# Redesigning a minibinder for a Bacillota Smr domain

The target is an Smr domain-containing protein from Bacillota: MTEYRHGSVVELDIHGETRESAMHLLTHWLSHTPADVQEVRVIHGCHGGTVLRDMVRRQLKHPRIASKLITLNPGETRLILKKG

The starting design is a minibinder of 94 residues: NEGENEQFDPMKDVLETREGEDIFDAVVAIARRKGLTRDSDIIRVLNYAGRLLEKHQSSVADKIRLFRRMARALDEEGATTAEAMRRVLRRVAQ

The site on the target has two parts. A helix presents the charged residues R53, D54, R57 and R58, with T50 in a loop nearby. A strand and loop running from L69 to P74 offer the nonpolar side chains of I70, L72 and P74, while R78 and I80 lie on another strand.

At the start, the binder's R18, E21, D22 and D25 face the charged helix. Its L15 and F24 meet the target's I70, and its F24, V28, D39 and I42 gather around the target's L72.

None of these binders has been made or assayed, so every structure and binding outcome is a prediction. Each mutant is built from the best design so far, the incumbent, and compared with it.

## D39L

Say we engineer D39L into the binder: gain, loss, or no real change in binding? A predicted loss.

In the binder's third helix, D39 rests against the target's L72. Leucine might seem a natural partner for another leucine, yet the mutant cannot be placed reliably on the target, leaving no contacts to explain the loss. The starting design stays.

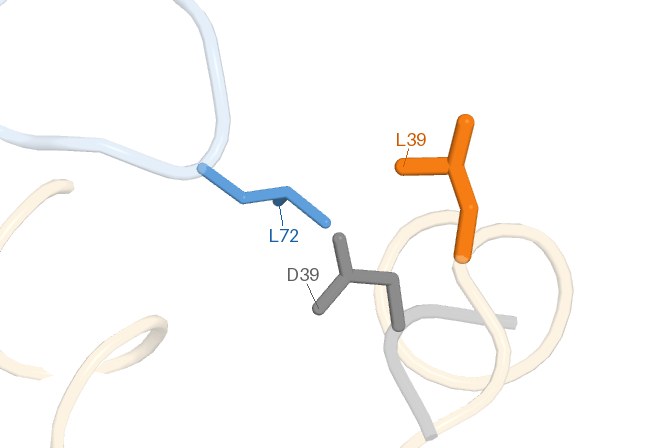
D39L beside the target's L72, with the old side chain in gray, the new one in orange and the target in blue. Throughout, dashed lines are the polar contacts of just the one model drawn; the discussion ignores those that don't recur across predictions.

## N5D, R18Q and V28W

Does the mutant with N5D, R18Q and V28W bind better than the incumbent? No, predicted binding declines.

In the incumbent, loop residue N5 grazes the target's L69 and R78. From the second helix, R18 forms a salt bridge with the target's D54, and V28 touches its L72. The mutant has no dependable binding position and is dropped. Lost charge or added bulk could be responsible, but the replacements cannot be separated.

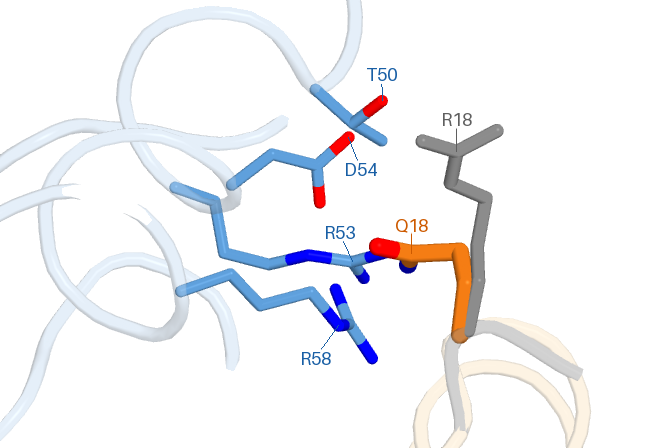
R18Q, overlaid on the earlier design's pose, with the target's T50, R53, D54 and R58.

## D22Y

Would D22Y help or hurt the interaction? It is predicted to help.

D22, in the second helix, forms a salt bridge with the target's R53, whereas Y22 makes no lasting contact, so the contacts do not explain the gain. The bridge may be dispensable because the binder's E21 and D25 also pair with that arginine. D22Y is carried forward.

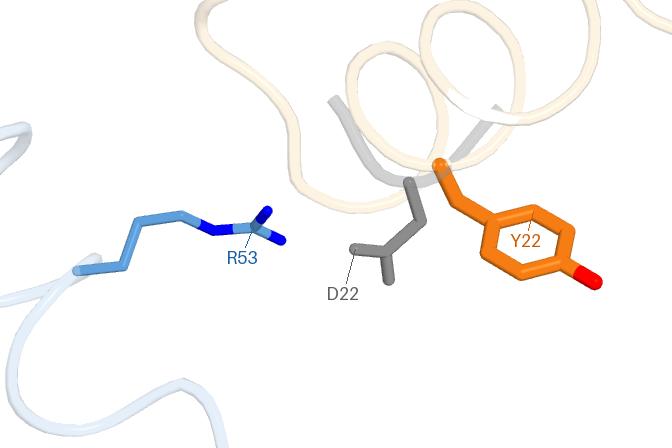
D22Y with the target's R53.

## L15V, R18K and D25F

Suppose we introduce L15V, R18K and D25F: does binding rise, fall or hold steady? It is computed to rise.

V15, in the first helix, keeps the contact with the target's I70. K18, like the arginine before it, pairs with the target's D54 and leans on its R58. In the second helix, position 25 trades a salt bridge to the target's R53 for an aromatic ring lying against R53, I70, N73 and P74. The binder's F8 also gains packing against the target's I70, and E21 against its R53.

The ring's broad coverage is a plausible source of the gain, though this mutant does not isolate it. All three replacements are kept.

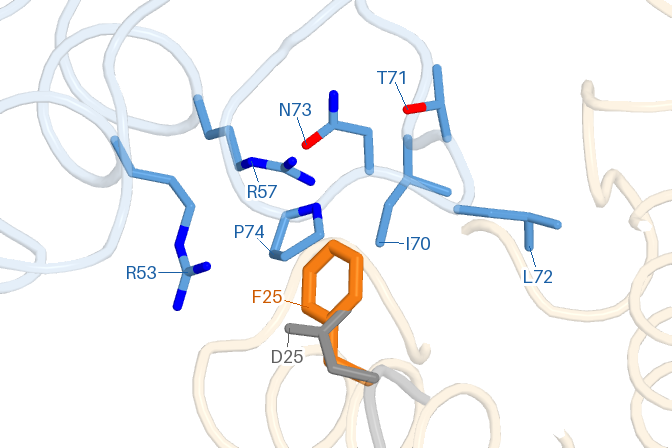
D25F among the target's R53, R57 and I70 through P74.

## D39N

Compared with the incumbent, does the D39N version bind better? No, modelled binding weakens.

Asparagine has nearly the shape of aspartate and still touches the target's L72. The negative charge may therefore matter, although no contact shows why. D39 stays.

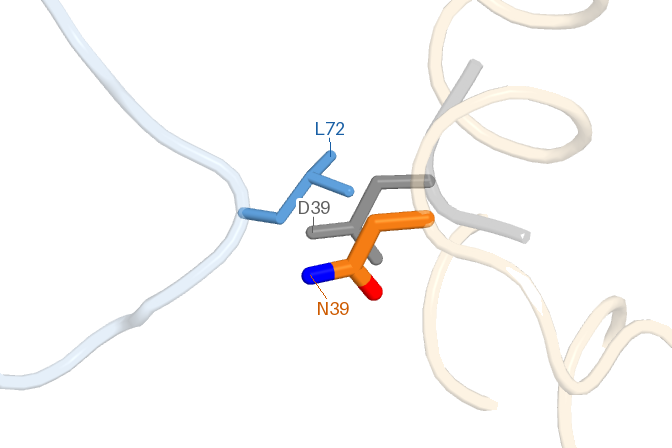
D39N next to the target's L72.

## K18P and Y48K

Would K18P with Y48K help or hurt? The pair is predicted to hurt badly.

P18 still touches the target's R58 but gives up the salt bridge to its D54, and proline may also disturb the binder's local backbone. Position 48, in the third helix, has no stable contact before or after, though an indirect effect is possible. Neither replacement is kept.

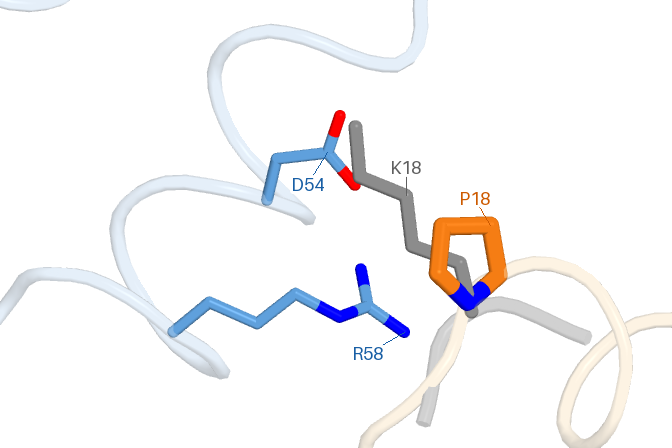
K18P with the target's D54 and R58.

## F24M and I43F

Say we build in F24M and I43F: gain, loss, or little change? A large predicted loss.

F24, in the second helix, spans the target's I70 and L72, while I43 meets that same leucine from the third helix. The mutant finds no convincing position. Both new side chains are hydrophobic, which suggests that this patch also demands a particular shape. The incumbent stands.

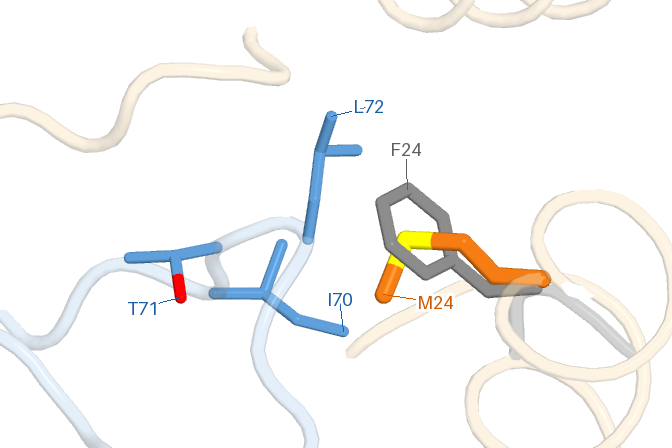
F24M, overlaid on the earlier pose, with the target's I70, T71 and L72.

## E16S and V28Y

Does a mutant carrying E16S and V28Y improve on the incumbent? No, computed binding falls sharply.

E16, in the first helix, makes a backbone hydrogen bond to the target's R58, and V28 sits against its L72. The mutant's placement is uncertain, and it is discarded. Both mutants with a large aromatic at position 28 lose, hinting at crowding, but neither changes that position alone.

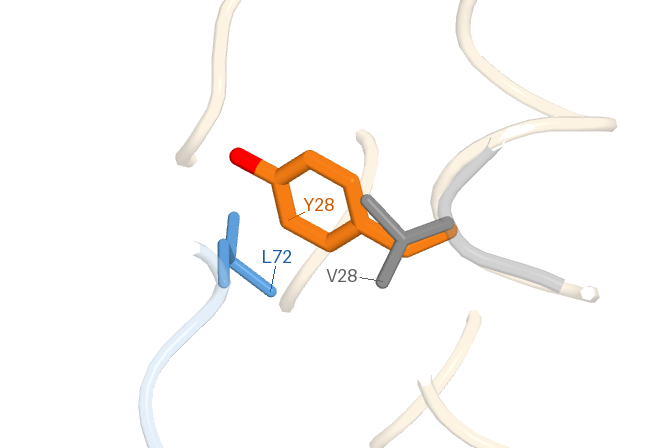
V28Y, overlaid on the earlier pose, beside the target's L72.

## N1G and Y22E

Would N1G and Y22E help or hurt the interaction? They help, according to the prediction.

Neither the binder's first residue nor position 22 holds a steady contact, before or after. Elsewhere, K18 gains a hydrogen bond to the target's T50 and comes near the like charge of its R58. The contacts give no direct explanation, and neither replacement can take sole credit. This mutant becomes the incumbent.

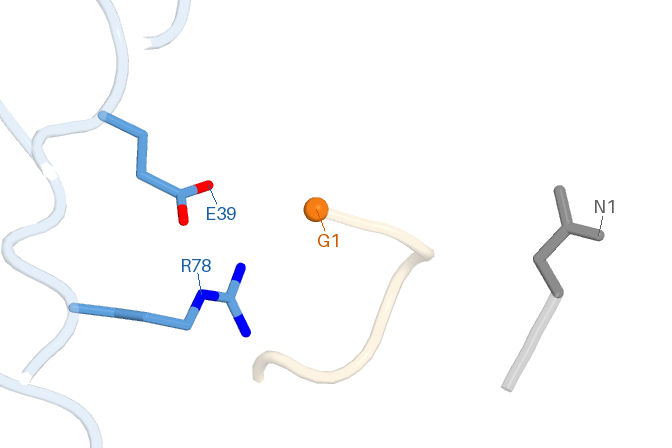
N1G, with the old binder overlaid on the new pose, and the target's E39 and R78.

## F25W

Suppose we make F25W: does binding gain, lose or stay level? It is expected to lose heavily.

F25 lies against the target's R53, I70, N73 and P74. Tryptophan keeps I70 and P74 and adds L72, but leaves R53 and N73. The binder's F8 and E21 gain packing, while K18 loses its bond to the target's T50. The larger ring seems to shift the fit unfavorably, so F25 remains.

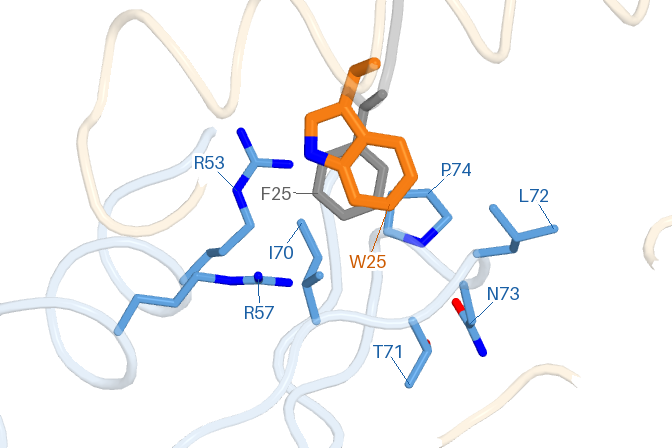
F25W among the target's R53, R57 and I70 through P74.

## E4W, I42W and I43M

Is binding better with E4W, I42W and I43M? No, it is predicted to be far weaker.

Loop residue E4 only brushes the target's R78, whereas I42 and I43 press against its L72 from the third helix. No trustworthy complex emerges for the mutant. Disrupted packing around that leucine is a reasonable guess, and none of the replacements is retained.

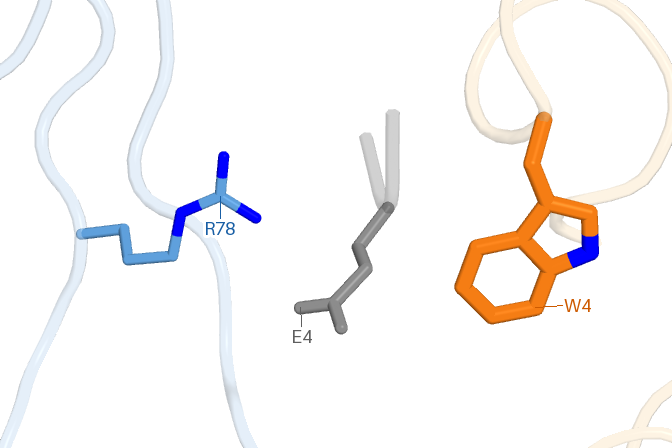
E4W, overlaid on the earlier pose, with the target's R78.

## F8Y and F25L

Would F8Y with F25L help or hurt? In the model, they hurt greatly.

Loop residue F8 lightly touches the target's I70 and L72, while Y8 holds no contact. L25 keeps the target's I70 and P74 but, like tryptophan, loses its R53 and N73. New contacts from the binder's E21 and R32 do not compensate. Phenylalanine may have the best reach at position 25, although F8Y could share the blame. The incumbent is unchanged.

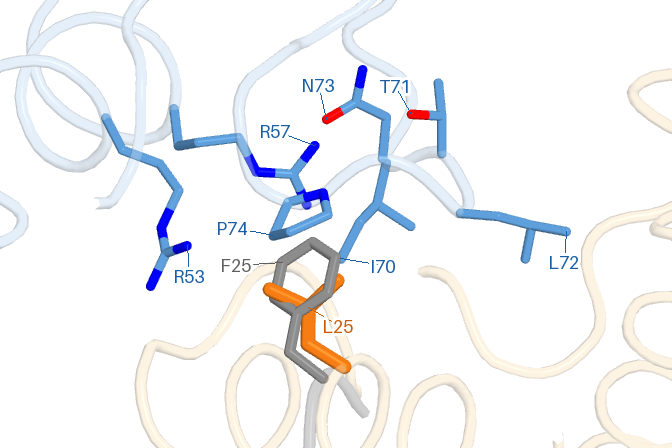
F25L among the target's R53, R57 and I70 through P74.

## D39M

Say we engineer in D39M: gain, loss, or no real change? A steep computed loss.

Where D39 touches the target's L72, methionine leaves the binder without a reliable placement. Leucine, asparagine and methionine all remove the charge and all lose, so aspartate may serve a role beyond this contact, perhaps in the binder's own fold. It stays.

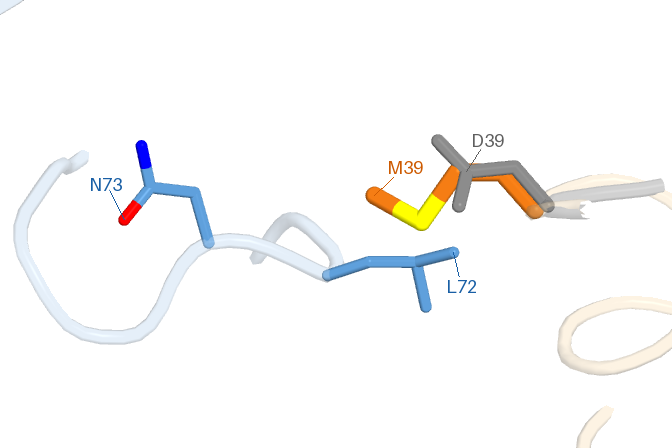
D39M, overlaid on the earlier pose, with the target's L72 and N73.

## E4D, E21A and F25W

Does the version with E4D, E21A and F25W outperform the incumbent? No, predicted binding drops a long way.

E4 is marginal to the interface, but E21, in the second helix, forms salt bridges with the target's R53, R57 and R58, which alanine cannot make. F25W is already unfavorable alone, so the cost of E21A is unclear. The mutant cannot be positioned with confidence and is set aside.

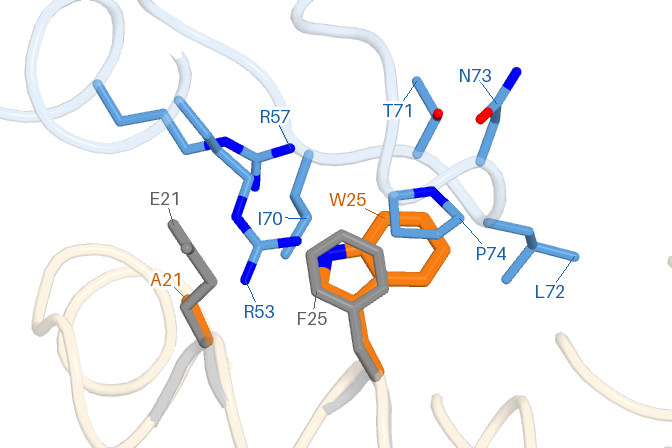
F25W and E21A, overlaid on the earlier pose, with the target's R53, R57 and I70 through P74.

## T17D and E21Y

Would T17D and E21Y help or hurt? They are predicted to hurt severely.

Loop position 17 skims the target's R58 either way. Y21 lies against the target's R53, R57 and I70 and hydrogen bonds to the backbone of its P74, but the salt bridges vanish. F25 shifts from the target's R53 toward T71 and L72, and K18 loses its bond to the target's T50. New packing apparently cannot replace charge pairing here, and both replacements are rejected.

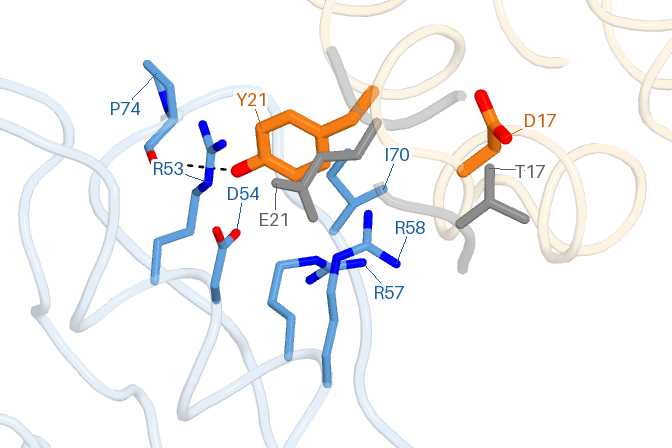
E21Y and T17D with the target's R53, D54, R57, R58, I70 and P74.

## K18E

Suppose we introduce K18E: does binding rise, fall or hold? It is computed to fall.

K18 bonds with the target's T50 and D54 and rests against its R58. Glutamate gives up these contacts and puts a negative charge beside D54. Despite the target's nearby arginines, that aspartate seems to set the charge preference here. K18 stays.

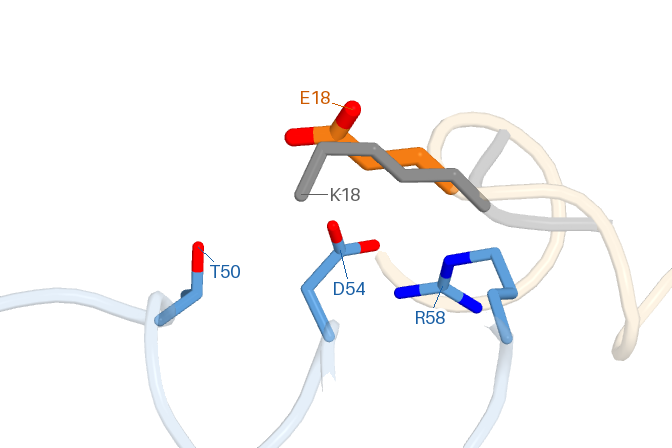
K18E with the target's T50, D54 and R58.

## E21Q

Does the E21Q mutant bind better than the incumbent? No, modelled binding is much weaker.

Glutamine touches the target's R57 and I70 but forms no salt bridges, and K18 again loses its bond to the target's T50. Because this lone replacement nearly preserves size and shape, it is the clearest evidence that position 21 needs its charge. E21 is retained.

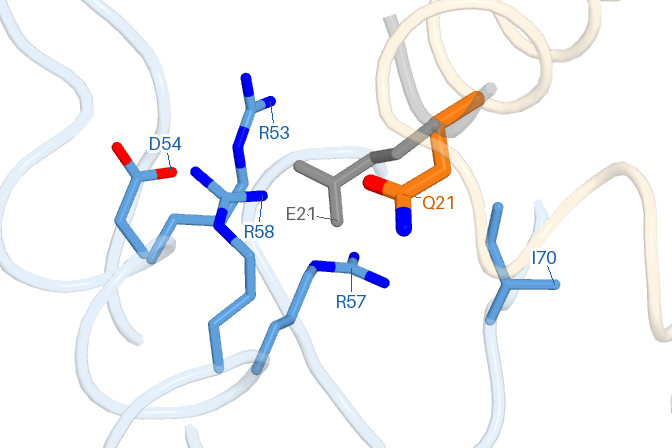
E21Q with the target's R53, D54, R57, R58 and I70.

## The final design and what the target wants

The best design carries N1G, L15V, R18K, D22E (by way of tyrosine) and D25F. It is predicted to bind far better than the start, with a confidently modelled interface.

Its sequence is: GEGENEQFDPMKDVVETKEGEEIFFAVVAIARRKGLTRDSDIIRVLNYAGRLLEKHQSSVADKIRLFRRMARALDEEGATTAEAMRRVLRRVAQ

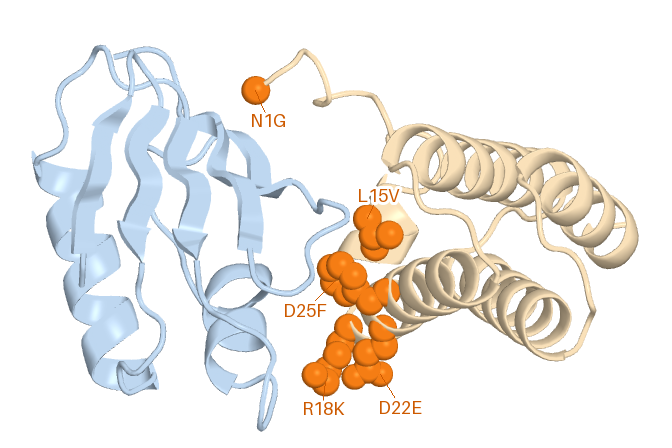
The final complex, with the target in pale blue, the binder in pale orange and side chains that differ from the start as orange spheres.

Against the target's charged helix, the predictions favor complementary charges: glutamate at binder position 21 for R53, R57 and R58, and a positive residue such as lysine at position 18 for D54. At position 25 they favor phenylalanine, which reaches from the target's R53 to its I70, N73 and P74. Binder position 22 needs no salt bridge.

Around the target's I70 and L72, they favor keeping the binder's nonpolar V15, F24, I42 and I43, along with a small residue at 28, though this evidence comes from combined replacements. Aspartate at 39 beats every alternative tried.

They disfavor neutralizing position 21 or 39, reversing the charge at 18, enlarging the ring at 25 and, more tentatively, crowding the target's L72 with bulky aromatics.